Substitutions in a nanobody against a bacterial tetrapyrrole methylase domain-containing protein

The starting design was a nanobody (VHH) that lay against helix and loop residues of a bacterial tetrapyrrole methylase domain-containing protein, using its framework as well as its CDR loops. Every structure and binding effect described here was predicted by computation, not measured.

Target sequence: MTKMSSLTVVGSGIRFMSHLTIEAKAVIEAADKILYLVNDPAMRAWLLARHPEAESLEKAYYDYPKRASAYQAMTRTILQALECGRHICVVLEGHPGVFARPALEAVIQARLAGHTAVMLPGISADAYLFSELQIDPGSAGCQSYEATDFLIHRRAFDGCSHLLLWQVSMIGILTRHDAHDHRRGTQLLVERLGEVYPDSHAVTLFEGSQYPHIASRIEKCPLKNLANAGISGMTTLYIPPARKPPTDMRMLQQLGIMEVHAKTDV

Starting design: QVQLVETGGGLVQPGGSLRLSCTASGFTVSKDFMTWYRQAPGKQRELVAVIVPGSNVTNYTDSVRGRFTISRDNTKNMVYLQMNSLKPEDTAVYYCNVLISDSWGQGTQVTVSS

A model of the two together, with the target as the first chain:
């Protein structure tokens, strides 16, 4: 019987153990080799206790200052592990496919090489944020962008939907090692958002707690004050709708929604 | 119920050492993740060190790695934090906890004077 190599990519979520799915835990426990990129010391301790030879992917950041080059190195490391005819499990924080190019590319390349490869879902910062802030992202629609991409491509957005901005501490940063004052990038973000939202519009700085008995950070501030707010690598920025969307009465009738309202607005 | 009592804090000069102790009752320290946290004024509590149930595997936040050591004594049902090469940035109230439980002790103050 020929032993087949396989790759399973899992997420550890944000809250230690609570956000680890039963399926992800079983995959971790059954793996021949663990590769991981997690900063949580408790998750690292748990992984190393079960797999003393588990290897961190963090070394790529020290070997390759540019973020894109580090990601390519991580993908190569994952693919090299598959050459040994093993079941390889990659563990990333949150959901492994959300703003996590190396894992997605590794799955694609492993499949092209004839290996079994899958990615399992995990709990990302948005799922945690929706729960903690009691937001239904479907109620007004939800737009989600990485903050640098949002700015450099001038992503279209509206003031009627929920808006999430990720990695707001890293605006314009192409390397992982440089100290960075996030205020300049945050000022540019405030200017861009100010085209749609008033200066007094309340935004929320969200940092999901990694431990069950420590509260998440939920801090509201006016948009104008965002550049001076405490922003960390854990911060997800939430911007609520400022307006209700207009109703297209013609579309209502075309869809056969039978109520036709005579008034237009108050 | 679950009780955690931290002792061993104090005032120490930079470069000095302290050993913190955590007396546990109402649970068994070998069966749960045992942790040390710290909280500086105006900051959230942060995890400092962890030891895994059923093993001697430990891990640490980057700012203390190589300087602090978590350990436990299963016969005394106690957890320790050996703190070496102390810096002013280590000034905080230190808490031990069971990672899965909501129980907190009073903590023990560590002050590293510059």
């Amino acid at each position: 019987m020929t032993k087949m190599s396989s790759l399973t990519v899992v997420g550890s979520g944000i809250r230690f153990m609570s956000h680890l799915t039963i399926e992800a835990k079983a995959v971790i426990e059954a793996a021949d080799k663990i590769l991981y990129l997690v900063n949580d010391p408790a998750m690292r301790a748990w992984l190393l206790a079960r797999h003393p030879e588990a290897e961190s992917l963090e070394k790529a950041y020290y070997d390759y200052p540019k973020r894109a080059s580090a990601y390519q190195a991580m993908t190569r490391t994952i693919l090299q592990a598959l050459e040994c005819g093993r079941h390889i499990c990659v563990v990333l924080e949150g959901h492994p496919g959300v703003f996590a190019r190396p894992a997605l590319e590794a799955v694609i390349q492993a499949r092209l090489a004839g290996h079994t490869a899958v990615m399992l879902p995990g709990i990302s910062a948005d799922a945690y944020l929706f729960s903690e802030l009691q937001i239904d992202p479907g109620s007004a629609g939800c737009q989600s962008y990485e903050a640098t991409d949002f700015l450099i491509h001038r992503r279209a957005f509206d003031g009627c939907s929920h808006l999430l901005l990720w990695q707001v501490s890293m605006i314009g940063i192409l390397t992982r090692h440089d100290a960075h004052d996030h205020r300049r990038g945050t000022q540019l973000l405030v200017e861009r958002l100010g085209e749609v939202y008033p200066d007094s519009h309340a935004v929320t700085l969200f940092e999901g707690s990694q431990y069950p008995h420590i509260a998440s950070r939920i801090e509201k501030c006016p948009l104008k004050n965002l550049a001076n707010a405490g922003i960390s690598g854990m911060t997800t920025l939430y911007i609520p709708p400022a307006r209700k969307p207009p109703t297209d009465m013609r579309m209502l009738q075309q869809l056969g929604i039978m109520e036709v309202h005579a008034k237009t607005d108050v | 119920q679950v009780q955690l009592v931290e002792t061993g804090g104090g005032l120490v000069q930079p470069g000095g050492s302290l050993r913190l102790s955590c007396t546990a009752s109402g649970f068994t320290v070998s069966k749960d993740f045992m942790t040390w946290y710290r909280q500086a004024p105006g900051k959230q509590r942060e995890l400092v060190a962890v030891i895994v149930p059923g093993s001697n595997v430990t891990n640490y936040t980057d700012s203390v790695r190589g300087r602090f050591t978590i350990s436990r004594d299963n016969t005394k049902n106690m957890v320790y934090l050996q703190m070496n090469s102390l810096k002013p940035e280590d000034t905080a109230v230190y808490y031990c906890n069971v990672l899965i439980s909501d129980s907190w002790g009073q903590g023990t103050q560590v002050t590293v004077s510059s």

Numbering runs sequentially along each chain, not by an antibody scheme, and residues belong to the nanobody unless marked as the target's. In CDR2, V50, V52, V57 and N59 lined a target helix bearing P41, A42, A45 and A49. Framework Y37 and W104, with L99 and S101 of CDR3, met the target loop around Y211 and H213. F33 of CDR1 joined L99 against target F16. Each mutant was compared with the parent sequence, meaning the best design up to that point.

1. D32Y+D102N changed a CDR1 aspartate with no lasting contact and a CDR3 aspartate that grazed target H213. Affinity was expected to stay about the same, and the parent sequence was kept. Neither new residue found a new partner, which suggested that these charges mattered little here.

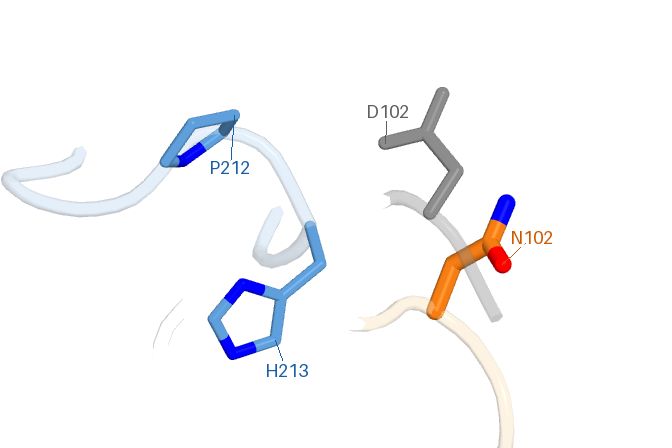
D102N is shown near target P212 and H213, with the old side chain gray, the new one orange and the target's residues blue. In every panel, a dashed line is a polar contact in that particular model; the text goes by what most predictions agree on, which may be fewer bonds.

2. V50L+S55D altered CDR2, where V50 rested on target A42 and S55 brushed target A49. The pair was expected to reduce affinity greatly and was dropped. No reliable binding arrangement emerged. Leucine may have crowded the helix, or aspartate may have suited its nonpolar surface poorly.

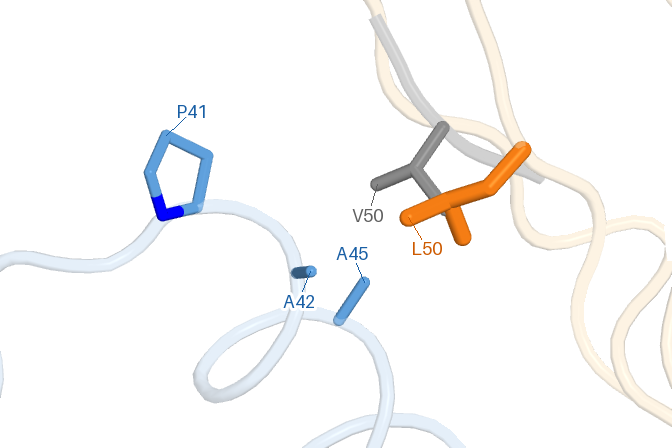
V50L is shown with target P41, A42 and A45.

3. F33Y+I100E replaced a ring touching target F16 and W46, and a CDR3 residue without a steady partner. This mutant was expected to enhance affinity and became the parent sequence. Y33 kept target F16 but left W46, while E100 made a backbone hydrogen bond to target H213. Framework Q44 reached target R217, and W104 moved from target H213 to I214. Better seating on the loop may have helped, though neither substitution could be credited alone.

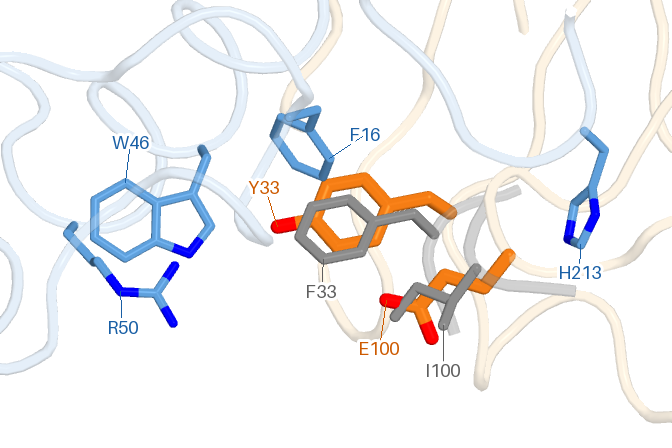
F33Y and I100E are shown with target F16, W46, R50 and H213.

4. E100G+D102E changed two CDR3 residues at target H213, the first bonded to it through the backbone and the second lying against it. A large reduction in affinity was expected, so the parent sequence stood. The nanobody could not be placed with confidence. Glycine can still form backbone bonds, but its flexibility may have loosened CDR3, and the longer glutamate may have fitted badly.

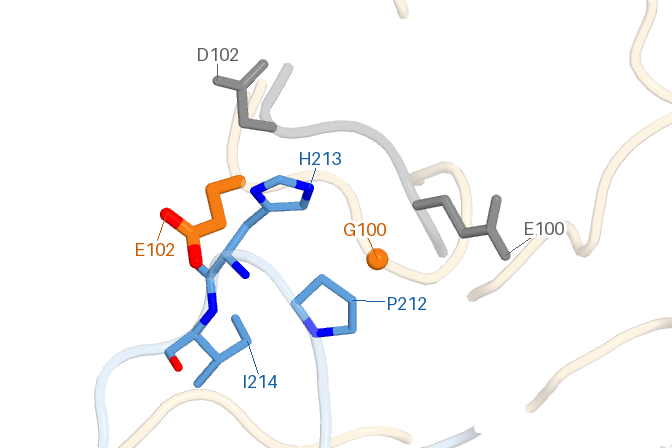
E100G and D102E are overlaid on the parent's pose beside target P212, H213 and I214.

5. S55P+S101T replaced a CDR2 serine now lacking steady contact and a CDR3 serine that skimmed target H213. The substitutions were expected to reduce affinity and were not kept. Y37 and the L99 backbone gained hydrogen bonds to target H213, while E100 lost its own. These mixed changes did not explain the result.

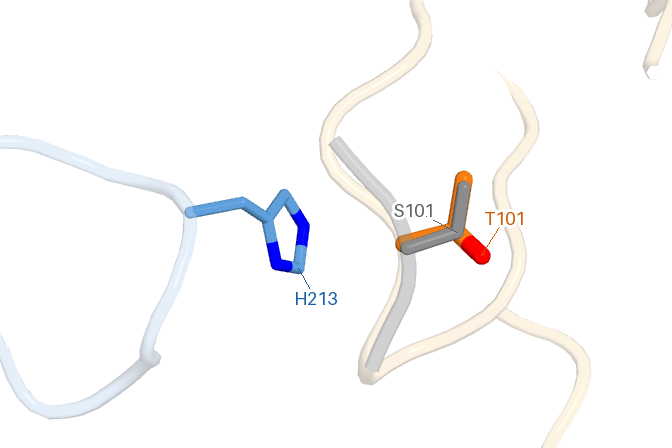
S101T is shown beside target H213.

6. V57I+N59V altered the CDR2 face on the helix. V57 had touched target A45, L48 and A49, while N59 had touched target P41 and A45 and hydrogen-bonded to target R44. Expected affinity fell sharply, and the mutant was set aside. It gave no dependable pose. Valine's side chain cannot hydrogen-bond to arginine, a plausible cause, although extra bulk at 57 could have contributed.

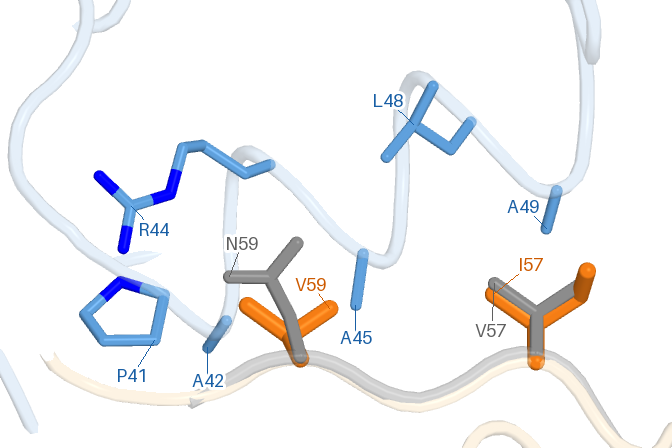
V57I and N59V are overlaid on the parent's pose near target P41, R44, A45, L48 and A49.

7. Y33F+L99P restored the original ring beside target F16 and replaced the leucine touching target F16 and Y211. This was expected to reduce affinity severely, leaving the parent sequence in place. The binding geometry became uncertain. Since F33 had been accommodated in the starting design, proline was the likelier cause, as it removes leucine's nonpolar reach and constrains the backbone.

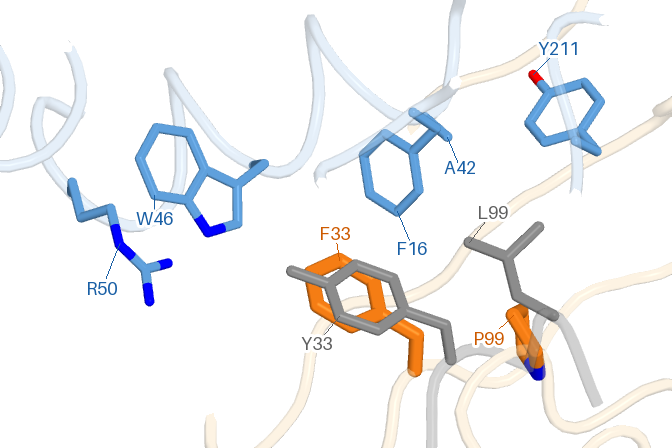
L99P and Y33F are shown with target F16, W46 and Y211.

8. D32Y+S101K changed the CDR1 aspartate that lacked a stable partner and the serine at the fringe of target H213. Enhanced affinity was expected, and both substitutions entered the parent sequence. Y32 made no steady contact, but Y37 and the K101 backbone hydrogen-bonded to target H213 as E100 let go. Because D32Y had appeared in the neutral first mutant, lysine seemed the likelier contributor, perhaps by adjusting CDR3, but it was never tested alone.

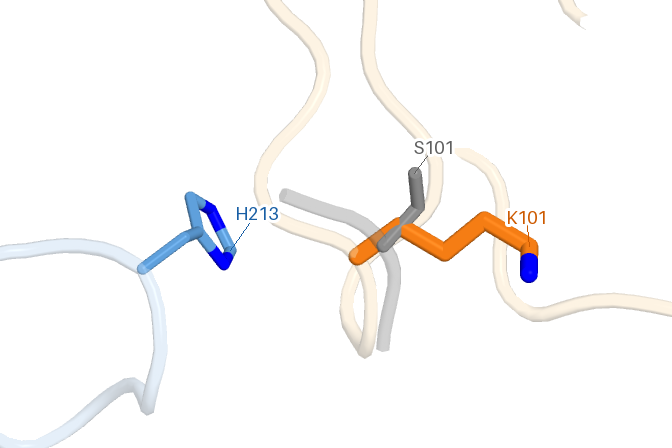
S101K is shown beside target H213.

9. Y33V+D102N replaced the ring on target F16 and the aspartate against target H213. The mutant was expected to reduce affinity greatly and was discarded. No trustworthy complex was obtained. D102N had been tolerated in the first mutant, so the simplest inference was that valine was too short to stand in for an aromatic ring.

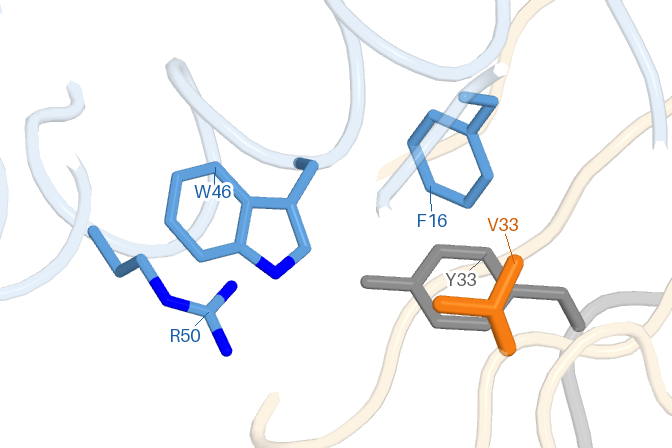
Y33V is shown with target F16, W46 and R50.

10. N59D+D102S changed the asparagine bonded to target R44 and the aspartate beside target H213. Expected affinity was essentially unchanged, and the parent sequence remained. D59 held its helix contacts and formed a salt bridge with target R44, while S102 still lay against target H213. The added attraction may have been offset by the cost of stripping water from a charge.

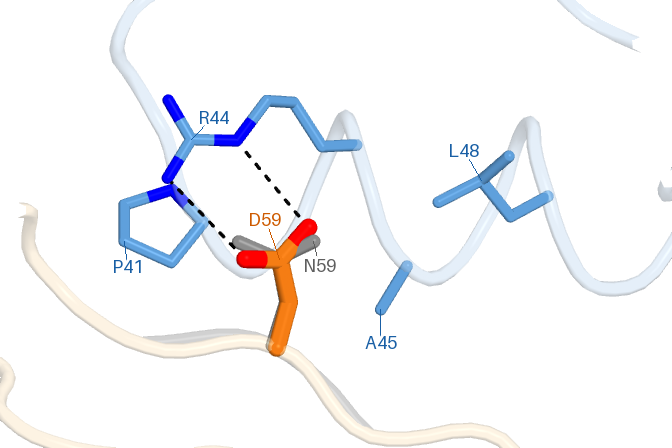
N59D is shown with target P41, R44, A45 and L48.

11. V50F+D102S enlarged the valine touching target P41 and again put serine beside target H213. A steep loss of affinity was expected, and neither change was retained. The model found no convincing placement. With D102S tolerated in the previous mutant, crowding by phenylalanine seemed likely, in keeping with the earlier leucine at 50.

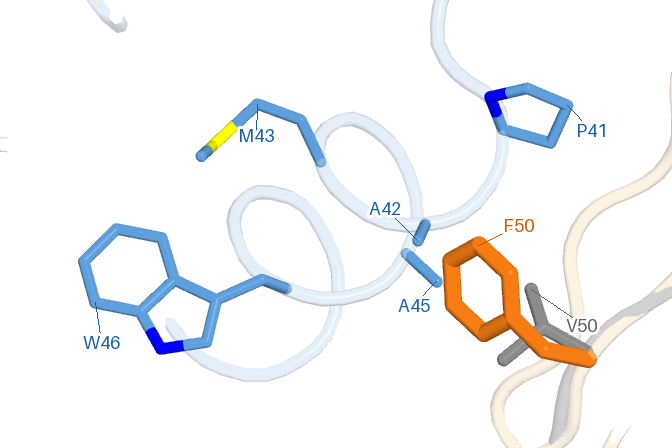
V50F is overlaid on the parent's pose near target P41, A42, A45 and W46.

12. Y33F+N59V removed the hydroxyl from the ring on target F16 and the amide bonded to target R44. Together they were expected to reduce affinity greatly, so the parent sequence was unchanged. The pose was unresolved, as in the other N59V mutant. That pointed toward a need for a polar partner for the arginine, without excluding a role for the hydroxyl.

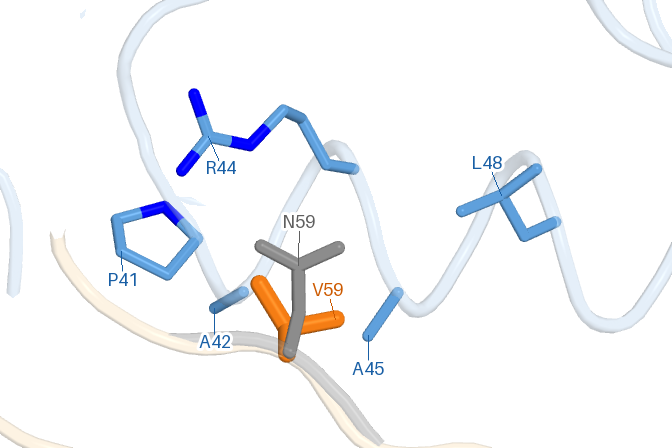
N59V is overlaid on the parent's pose near target P41, R44 and A45.

13. N59R+L99Y put larger residues at the contact with target R44 and the contact with target F16 and Y211. Affinity was expected to drop far below that of the parent sequence, which was retained. No credible bound structure resulted. Arginine may have repelled target R44, and tyrosine may have overfilled the space between the target's rings.

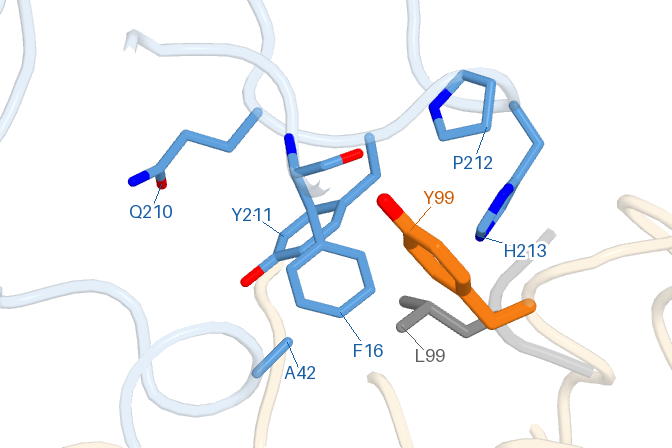
L99Y is overlaid on the parent's pose near target F16, Y211, P212 and H213.

14. V52T+N56G changed a CDR2 valine touching target A45 and A49, and an asparagine with no persistent contact. The pair was expected to enhance affinity and was carried forward. T52 kept only target A45, G56 made no steady contact, and N59 now nestled against target R44 as well as bonding to it. Glycine may have eased the CDR2 turn, but its effect could not be separated from threonine's.

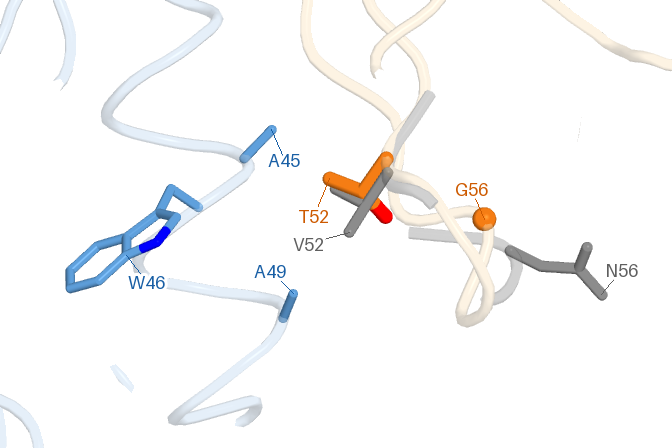
V52T and N56G are shown with target A45, W46 and A49.

15. T52I+N59Q enlarged the threonine on target A45 and lengthened the amide bonded to target R44. This mutant was expected to reduce affinity sharply and was not adopted. I52 reached target A49 and Q59 reached target L48, but the hydrogen bond from position 59 vanished and V57 lost its helix contacts. The larger side chains probably pushed that part of CDR2 away.

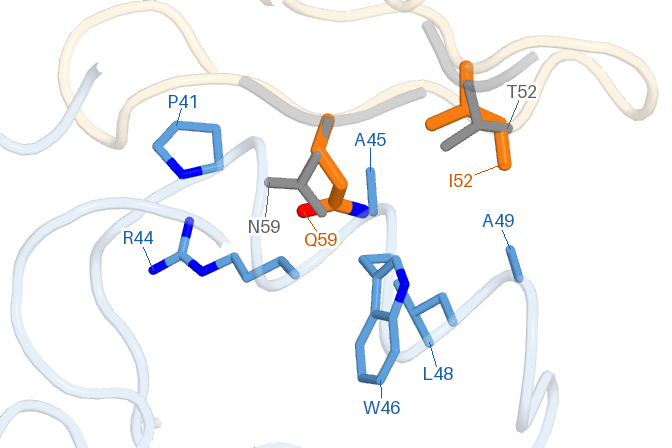
N59Q and T52I are shown with target R44, A45, L48 and A49.

The best design was mutant 14, carrying D32Y+F33Y+V52T+N56G+I100E+S101K. Its interface was modelled with confidence, and its expected affinity was far above that of the starting design.

Final design: QVQLVETGGGLVQPGGSLRLSCTASGFTVSKYYMTWYRQAPGKQRELVAVITPGSGVTNYTDSVRGRFTISRDNTKNMVYLQMNSLKPEDTAVYYCNVLEKDSWGQGTQVTVSS

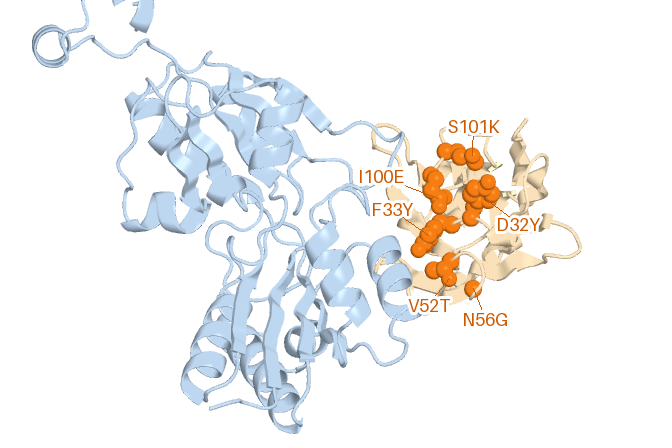
The whole final complex is shown with the target pale blue, the nanobody pale orange and the side chains that differ from the start as orange spheres.

Along the target helix, the predictions favored compact side chains: valine at 50 and 57, threonine at 52, and asparagine or aspartate at 59 to engage target R44, which also formed a salt bridge with framework D62. Around target F16 and Y211, they favored an aromatic residue at 33, tyrosine in the best design, and leucine at 99. Framework Y37, L47 and W104 supplied nonpolar surface for target Y211 and I214, while the CDR3 backbone hydrogen-bonded to target H213, finally through D102. Because substitutions came in pairs, individual preferences remained inferences. On that footing, the predictions favored avoiding extra bulk at 50 and 52, a nonpolar, longer or positive residue at 59, a small residue at 33, proline or tyrosine at 99, and glycine at 100.